Side-chain edits in a minibinder directed at human Mucin-6

The target was a segment of human Mucin-6 (MUC6), a gel-forming mucin of the stomach. Its binding site combined strand residues with the surrounding loops and a short stretch of helix.

Target sequence: GHCSLEGGSFVTTFDARPYRFHGTCTYILLQSPQLPEDGALMAVYDKSGVSHSETSLVAVVYLSRQDKIVISQDEVVTNNGEAKWLPYKTRNITVFRQTSTHLQMATSFGLELVVQLRPIFQAYVTVGPQFRGQTRGLCGNFNGDTTDDFTTSMGIAEGTASLFVDSWRAGNCPAALERETDPCS

Starting minibinder, 89 residues: DTLWEEAERLYDEARKLMEEAIRAFEAGNFEEAFRLAMEAGRLITEAIRLAAEAIKEGDTDPWTILLLRYAEWLAEIVEEFIERVAEEL

In silico complex, binder last:
């Protein structure tokens, strides 16, 4: 399964459902019982600085009971707040520079993250088949059906991205709004 | 102990009880499976209450929110399992 986070707050779910949102928060991308130690992948979005309502990805976080690995747009990788040299290795996770512009986090539990650092900070999430039907978050539920990919944290399938995204906030932040088209921006 | 630490402890215990309940169900011990699942449900309900209270008191740490999301998901699983076991009783 593949989930992508591309410029302008565009997301494509594990079931290939595309959507866009506008928000300045930390969001749960992926939680699953297949992730050890109650792990989750999270995305941090902030204002892009040019348009009033545009937001963009500024960091990706892997959080579990043992680790808080942050890969940020400033190209620094931290674990539990401490900067790490690459390649960086724990028992189950390796973070390394894939190319001059891409970092990769590989794991023993079927999660892979590739982060494009330049020219635009983007992220690509890959999960193994054991995750099928066992995911929640912004990347959807990975059940082969796009109609319920907007399932909220309360288990309710929504028809719009904004309510769905809002339910997956992991921080004290304002509700996400869909970006309206602005012909002058 | 903080509210989220106690919530985490109760969530962990509920998860262990559900693992035992599932094993009991697979072994055909349906009364034991039901008892274990009911206890897991009680613990997870309290874990959800404590995590939500921590958030209300200003704990907006992503970990606390993630704990609540996992606890809510487990509660759904527990409820479905209890209904399934009840069919066998």
């Amino acid at each position: 399964g593949h989930c992508s986070l591309e410029g302008g707050s565009f997301v494509t779910t594990f079931d290939a459902r595309p959507y866009r949102f506008h928000g300045t928060c930390t969001y749960i991308l992926l939680q699953s019982p297949q992730l050890p130690e109650d792990g989750a992948l999270m995305a941090v979005y902030d204002k892009s600085g040019v348009s009033h309502s545009e937001t963009s990805l500024v960091a990706v976080v892997y959080l579990s009971r043992q680790d808080k690995i942050v890969i940020s747009q400033d190209e620094v990788v931290t674990n539990n707040g401490e900067a790490k040299w690459l390649p960086y290795k724990t028992r189950n996770i390796t973070v390394f520079r894939q190319t001059s512009t891409h970092l990769q986090m590989a794991t023993s539990f079927g999660l892979e993250l590739v982060v494009q650092l330049r020219p635009i900070f983007q992220a690509y999430v890959t999960v193994g088949p054991q995750f099928r039907g066992q995911t929640r978050g912004l990347c959807g539920n990975f059940n082969g059906d796009t109609t319920d990919d907007f399932t909220t944290s309360m288990g309710i399938a929504e028809g719009t991205a904004s309510l769905f995204v809002d339910s997956w906030r992991a921080g004290n932040c304002p509700a996400a709004l869909e970006r309206e088209t602005d012909p002058c921006s | 102990d903080t509210l989220w630490e106690e919530a985490e402890r109760l969530y962990d215990e509920a998860r262990k009880l559900m693992e035992e309940a599932i094993r009991a169900f697979e072994a055909g011990n349906f009364e034991e499976a039901f008892r274990l699942a009911m206890e897991a449900g009680r613990l997870i309900t309290e874990a959800i209450r404590l995590a939500a209270e921590a958030i209300k008191e200003g704990d907006t740490d992503p970990w606390t929110i993630l704990l609540l999301r996992y606890a809510e998901w487990l509660a759904e699983i527990v409820e479905e399992f209890i209904e399934r076991v009840a069919e066998e009783l």

All structures and binding outcomes came from computed predictions of the interface, not from measurement. The starting binder laid helix 3 across the site, while helix 1 faced target Asp38 and Arg65. Each variant was built on and compared with the best design so far, termed the template. Edits always refer to the binder.

1. As a result of Trp4→Glu/Glu5→Asp/Glu8→Ser in helix 1, predicted affinity was neither gained nor lost. Positions 4 and 5 made no lasting contact. Glu8 had formed a salt bridge with target Arg65, which the shorter serine only grazed. That bridge appeared dispensable, perhaps because binder Asp12 also paired with this arginine.

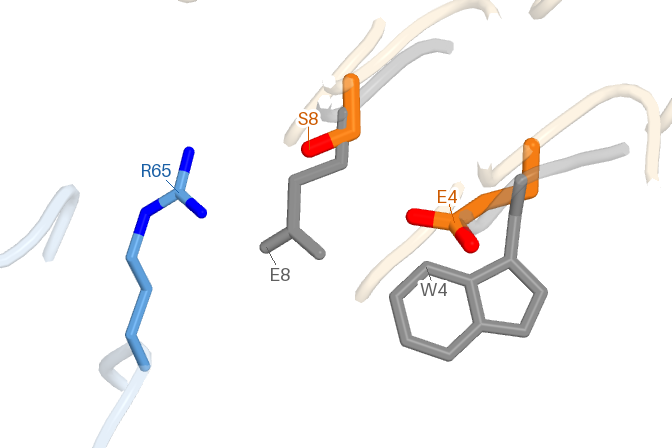
Glu8→Ser and Trp4→Glu are shown with target Arg65, with old side chains gray, new ones orange and target residues blue. Dashes in these pictures mark polar contacts in a single prediction; the text follows the consensus of the predictions, so the two can differ.

2. Relative to the template, Trp4→Arg/Glu72→Leu seemed to strongly disfavor complex formation in the model. The binder could no longer be placed reliably. Position 4 had been outside the interface, and Glu72 in helix 3 had only brushed target Ser153, so the old contacts did not explain so large a loss.

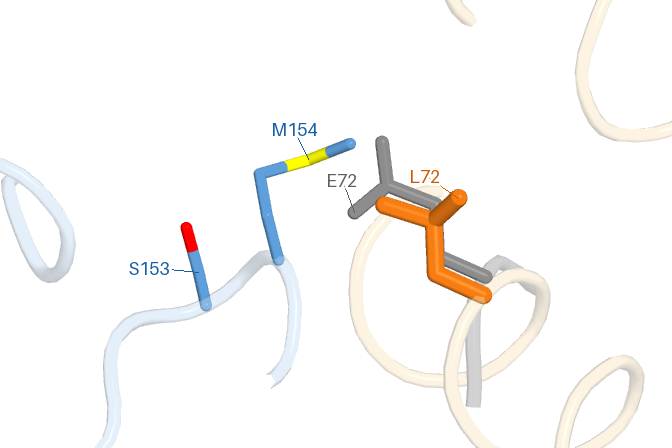
Glu72→Leu is shown with target Ser153 and Met154.

3. Trp4→Arg/Glu76→Gln probably weakened predicted binding. Position 4 remained out of contact, while in helix 3 the salt bridge from Glu76 to target Arg136 became a hydrogen bond. A neutral amide plausibly attracted the arginine less than a carboxylate had. Binder Thr60 also lost its packing against target Asn172.

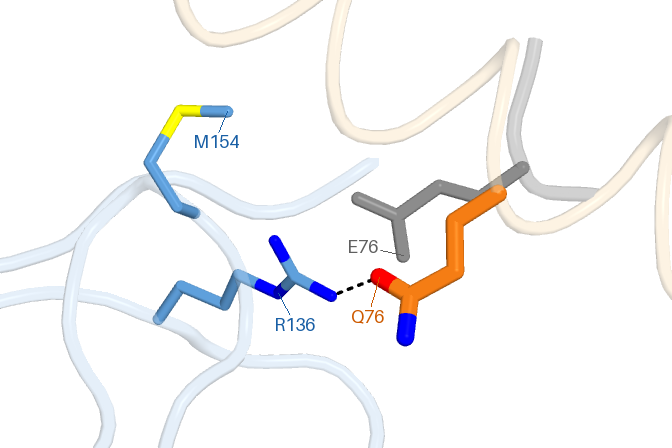
Glu76→Gln is shown with target Arg136 and Met154.

4. Introduced into this binder, Ile22→Arg/Ile65→Tyr was a large improvement for predicted binding and became the template. Position 22 in helix 1 did not engage the target. In helix 3, Tyr65 kept the isoleucine's contacts with target Ala170 and Gly171 and added a hydrogen bond to the Gly171 backbone, although binder Thr60 and Trp63 drew away from target Asn172 and Ser64, respectively. Tyrosine was the likelier contributor, since a flat ring can lie closely against a loop of small residues.

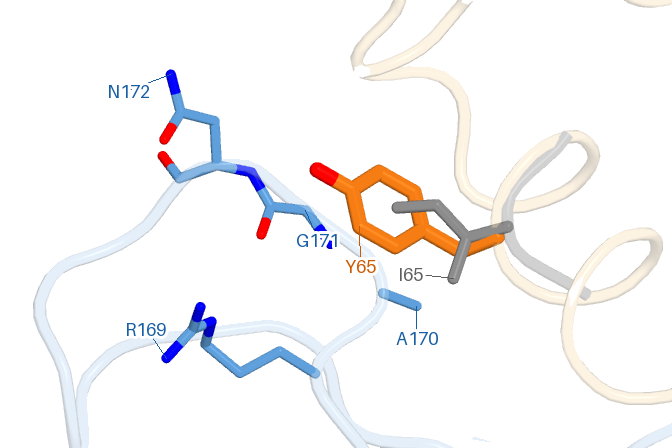
Ile65→Tyr is shown with target Arg169, Ala170, Gly171 and Asn172.

5. According to the structural model, Thr45→Lys/Ala86→Lys left binding essentially unaffected, and the template stood. Neither position, in helices 2 and 3 respectively, engaged the target before or after. The hydrogen bond from binder Tyr65 to target Gly171 disappeared, suggesting that it was not essential.

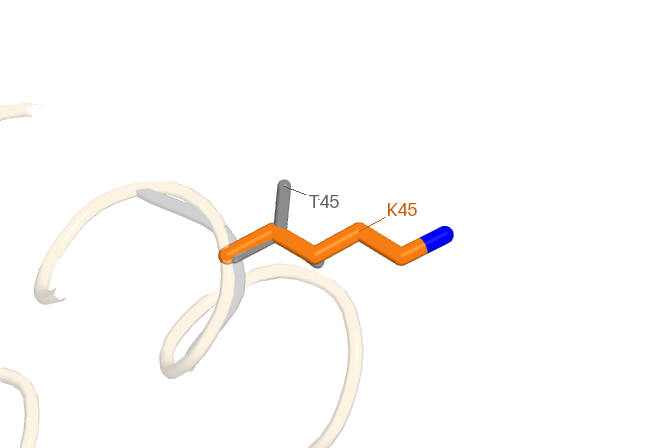
Thr45→Lys is shown, with no target residue near enough to draw.

6. With Leu66→Thr/Arg69→Leu/Trp73→Tyr, predicted binding worsened sharply, and no reliable arrangement of the complex emerged. In the template, Leu66 had rested on target Ala40, Met42 and Leu63, and Arg69 on target Ile28, Ser153 and Trp168. Trp73 had spanned target Gln31 to Pro33 and Gln134 to Arg136. Shrinking all three probably removed much of the buried surface of helix 3, though no single edit could be blamed.

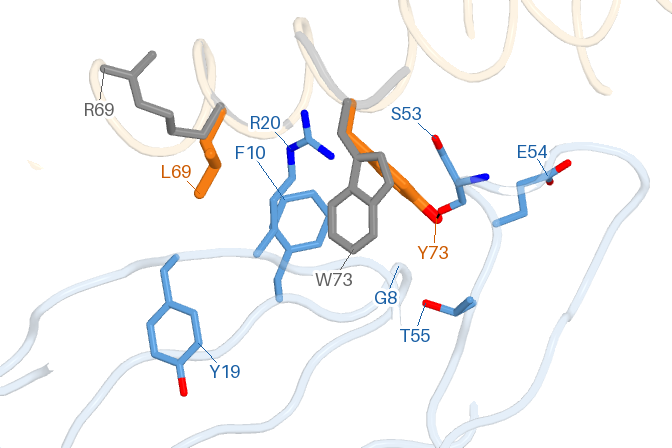
Trp73→Tyr and Arg69→Leu are shown with the old binder overlaid on the new pose, among target residues including Phe10, Tyr19, Arg20 and Glu54.

7. Arg22→Glu/Thr45→Glu/Leu50→Glu brought neither gain nor loss of computed affinity and was not retained. These positions in helices 1 and 2 lay outside the interface, which may explain their tolerance of negative charge. Elsewhere, binder Trp63 regained contact with target Ser64, and binder Glu8 lost its salt bridge to target Arg65.

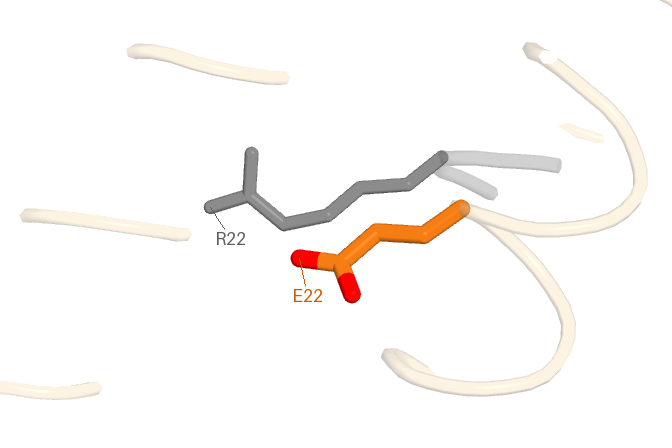
Arg22→Glu is shown, with no target residue in drawing range.

8. Relative to the template, Trp4→Arg/Thr60→Asp seemed to slightly favor complex formation in the model, and both edits were carried forward. Arg4 formed no persistent contact. In the loop before helix 3, Thr60 had only skimmed target Ala170 to Asn172, whereas Asp60 settled against Asn172. This pairing of polar side chains may have supplied the gain, although it was not tested alone.

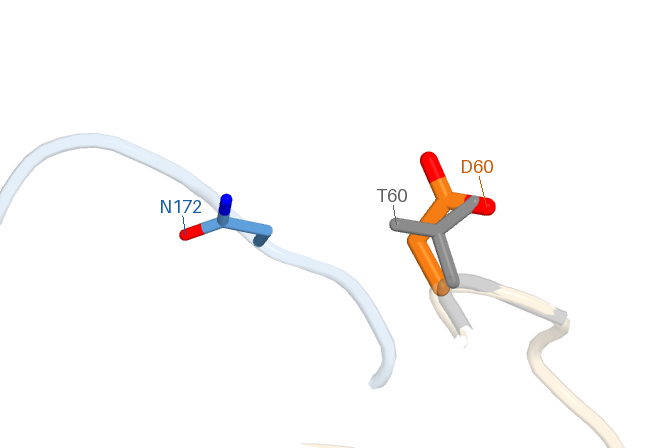
Thr60→Asp is shown with target Asn172.

9. Tyr11→Phe/Thr45→Glu left predicted binding about as it was, and the template was kept. Without its hydroxyl, residue 11 in helix 1 lost a hydrogen bond to target Asp38 and made only glancing contact with that residue and target Arg65. Position 45 stayed clear of the target. The hydrogen bond thus appeared to contribute little.

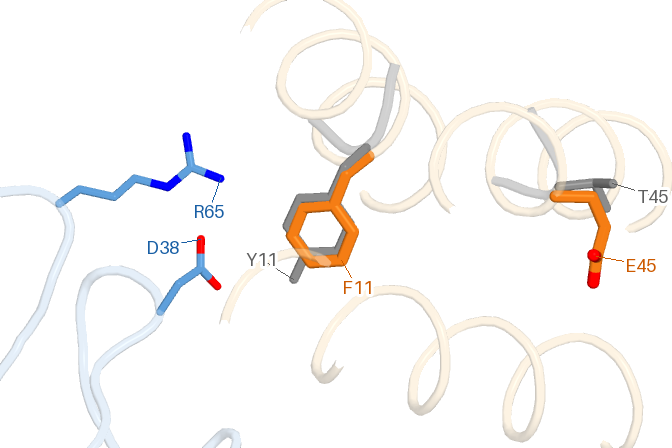
Tyr11→Phe and Thr45→Glu are shown with target Asp38 and Arg65.

10. Introduced into helix 2, Met38→Lys was a neutral change for modelled binding and was not kept. Neither side chain held a contact with the target, consistent with the tolerance seen elsewhere on this helix.

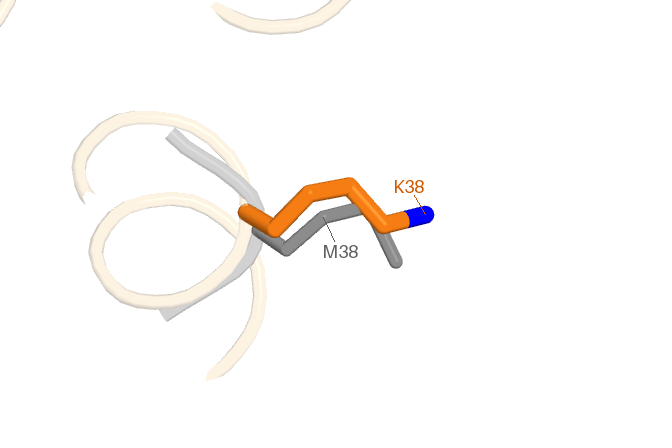
Met38→Lys is shown, with no target residue close enough to appear.

11. According to the structural model, Trp63→Glu/Tyr65→Thr decreased binding. Trp63 had lain against target Asp38, Leu63 and Arg65, of which glutamate kept only Leu63. Tyr65 had covered target Arg169 to Gly171 and bonded to the backbone there, whereas threonine reached only Ala170. Lost aromatic packing was a likely cause, but the two edits could not be separated.

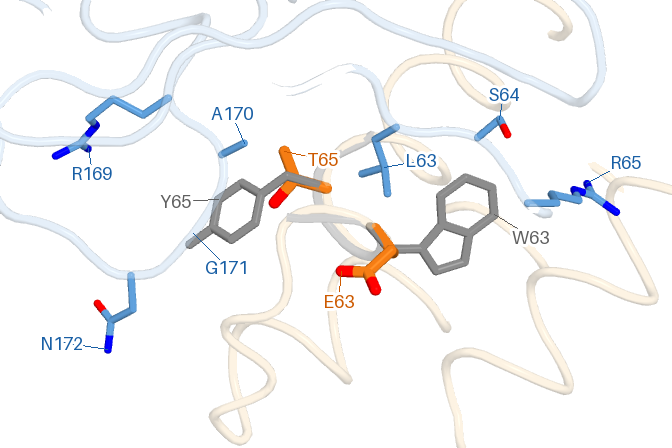
Tyr65→Thr and Trp63→Glu are shown with target Leu63 to Arg65 and Arg169 to Asn172.

12. Predicted binding with Arg22→Ile/Asp60→Glu/Tyr65→Ile worsened. Position 22 remained out of contact, and Glu60 met target Asn172 as aspartate had. Ile65 still touched target Ala170 and Gly171 but lacked the Arg169 contact and the backbone hydrogen bond, making it the most plausible source of the loss.

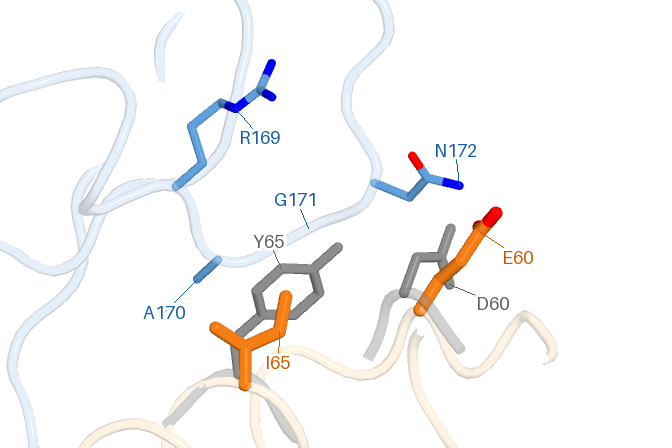
Tyr65→Ile and Asp60→Glu are shown with target Arg169 to Asn172.

13. As a result of Arg22→Ile/Tyr65→Ile, predicted affinity fell. The same contacts at position 65 were lost with Asp60 intact, so the preceding decline had not required Glu60. Because position 22 made no contact and had tolerated glutamate, the result again pointed to the tyrosine, without strictly isolating it.

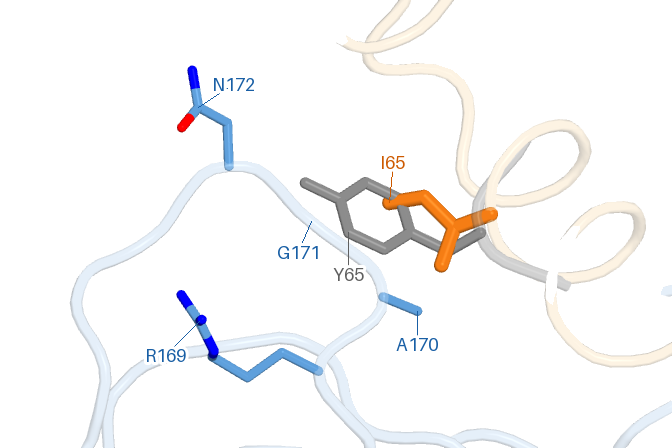
Tyr65→Ile is shown with target Arg169 to Asn172.

14. Relative to the template, Tyr11→Phe alone seemed to slightly favor the modelled complex and was adopted. The hydrogen bond to target Asp38 again gave way to light contact with target Asp38 and Arg65. The contacts explained neither the small gain nor its absence in variant 9, which also carried Glu45.

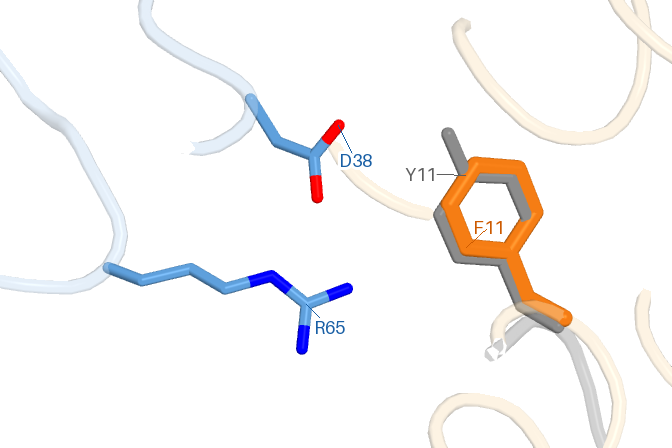
Tyr11→Phe is shown with target Asp38 and Arg65.

The best design was variant 14, which carried Trp4→Arg/Tyr11→Phe/Ile22→Arg/Thr60→Asp/Ile65→Tyr. Its interface was modelled with confidence, and its predicted binding was far better than that of the starting design.

Final sequence: DTLREEAERLFDEARKLMEEARRAFEAGNFEEAFRLAMEAGRLITEAIRLAAEAIKEGDDDPWTYLLLRYAEWLAEIVEEFIERVAEEL

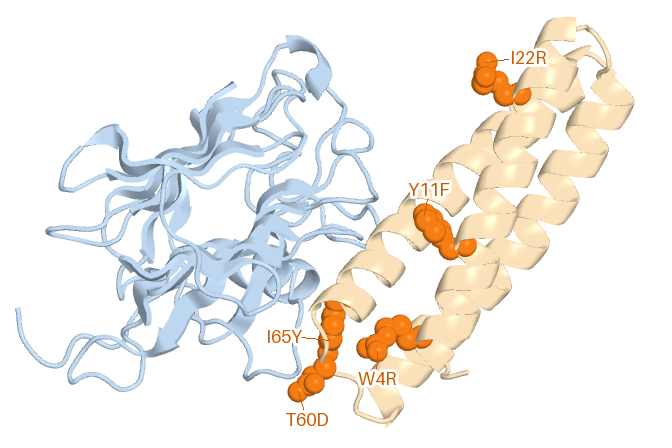
The final complex is shown with the target pale blue, the binder pale orange and side chains that differ from the start as orange spheres.

Overall, the predictions favored large side chains along binder helix 3. Tyrosine was preferred at position 65, apparently for covering target Arg169 to Gly171, since its hydrogen bond was absent from the final model. Trp63, Leu66, Arg69 and Trp73 supplied broad packing, although they were only edited in combinations, and an acidic residue at position 76 probably suited target Arg136. Binder Pro62 rested on target Met42, and binder Tyr70 bonded to the backbone of target Ser32 and Gly39, but neither was varied. The salt bridges from binder Asp12 and Arg15 to target Arg65 and Asp38 were likewise untested.

Binder Phe11 was slightly favored, as was Asp60 together with Arg4, although Asp60 held no steady contact in the final model. The tested positions of helix 2 accepted charged residues. The predictions argued against shrinking the packing residues of helix 3 and, more tentatively, against removing the charge of binder Glu72 or Glu76.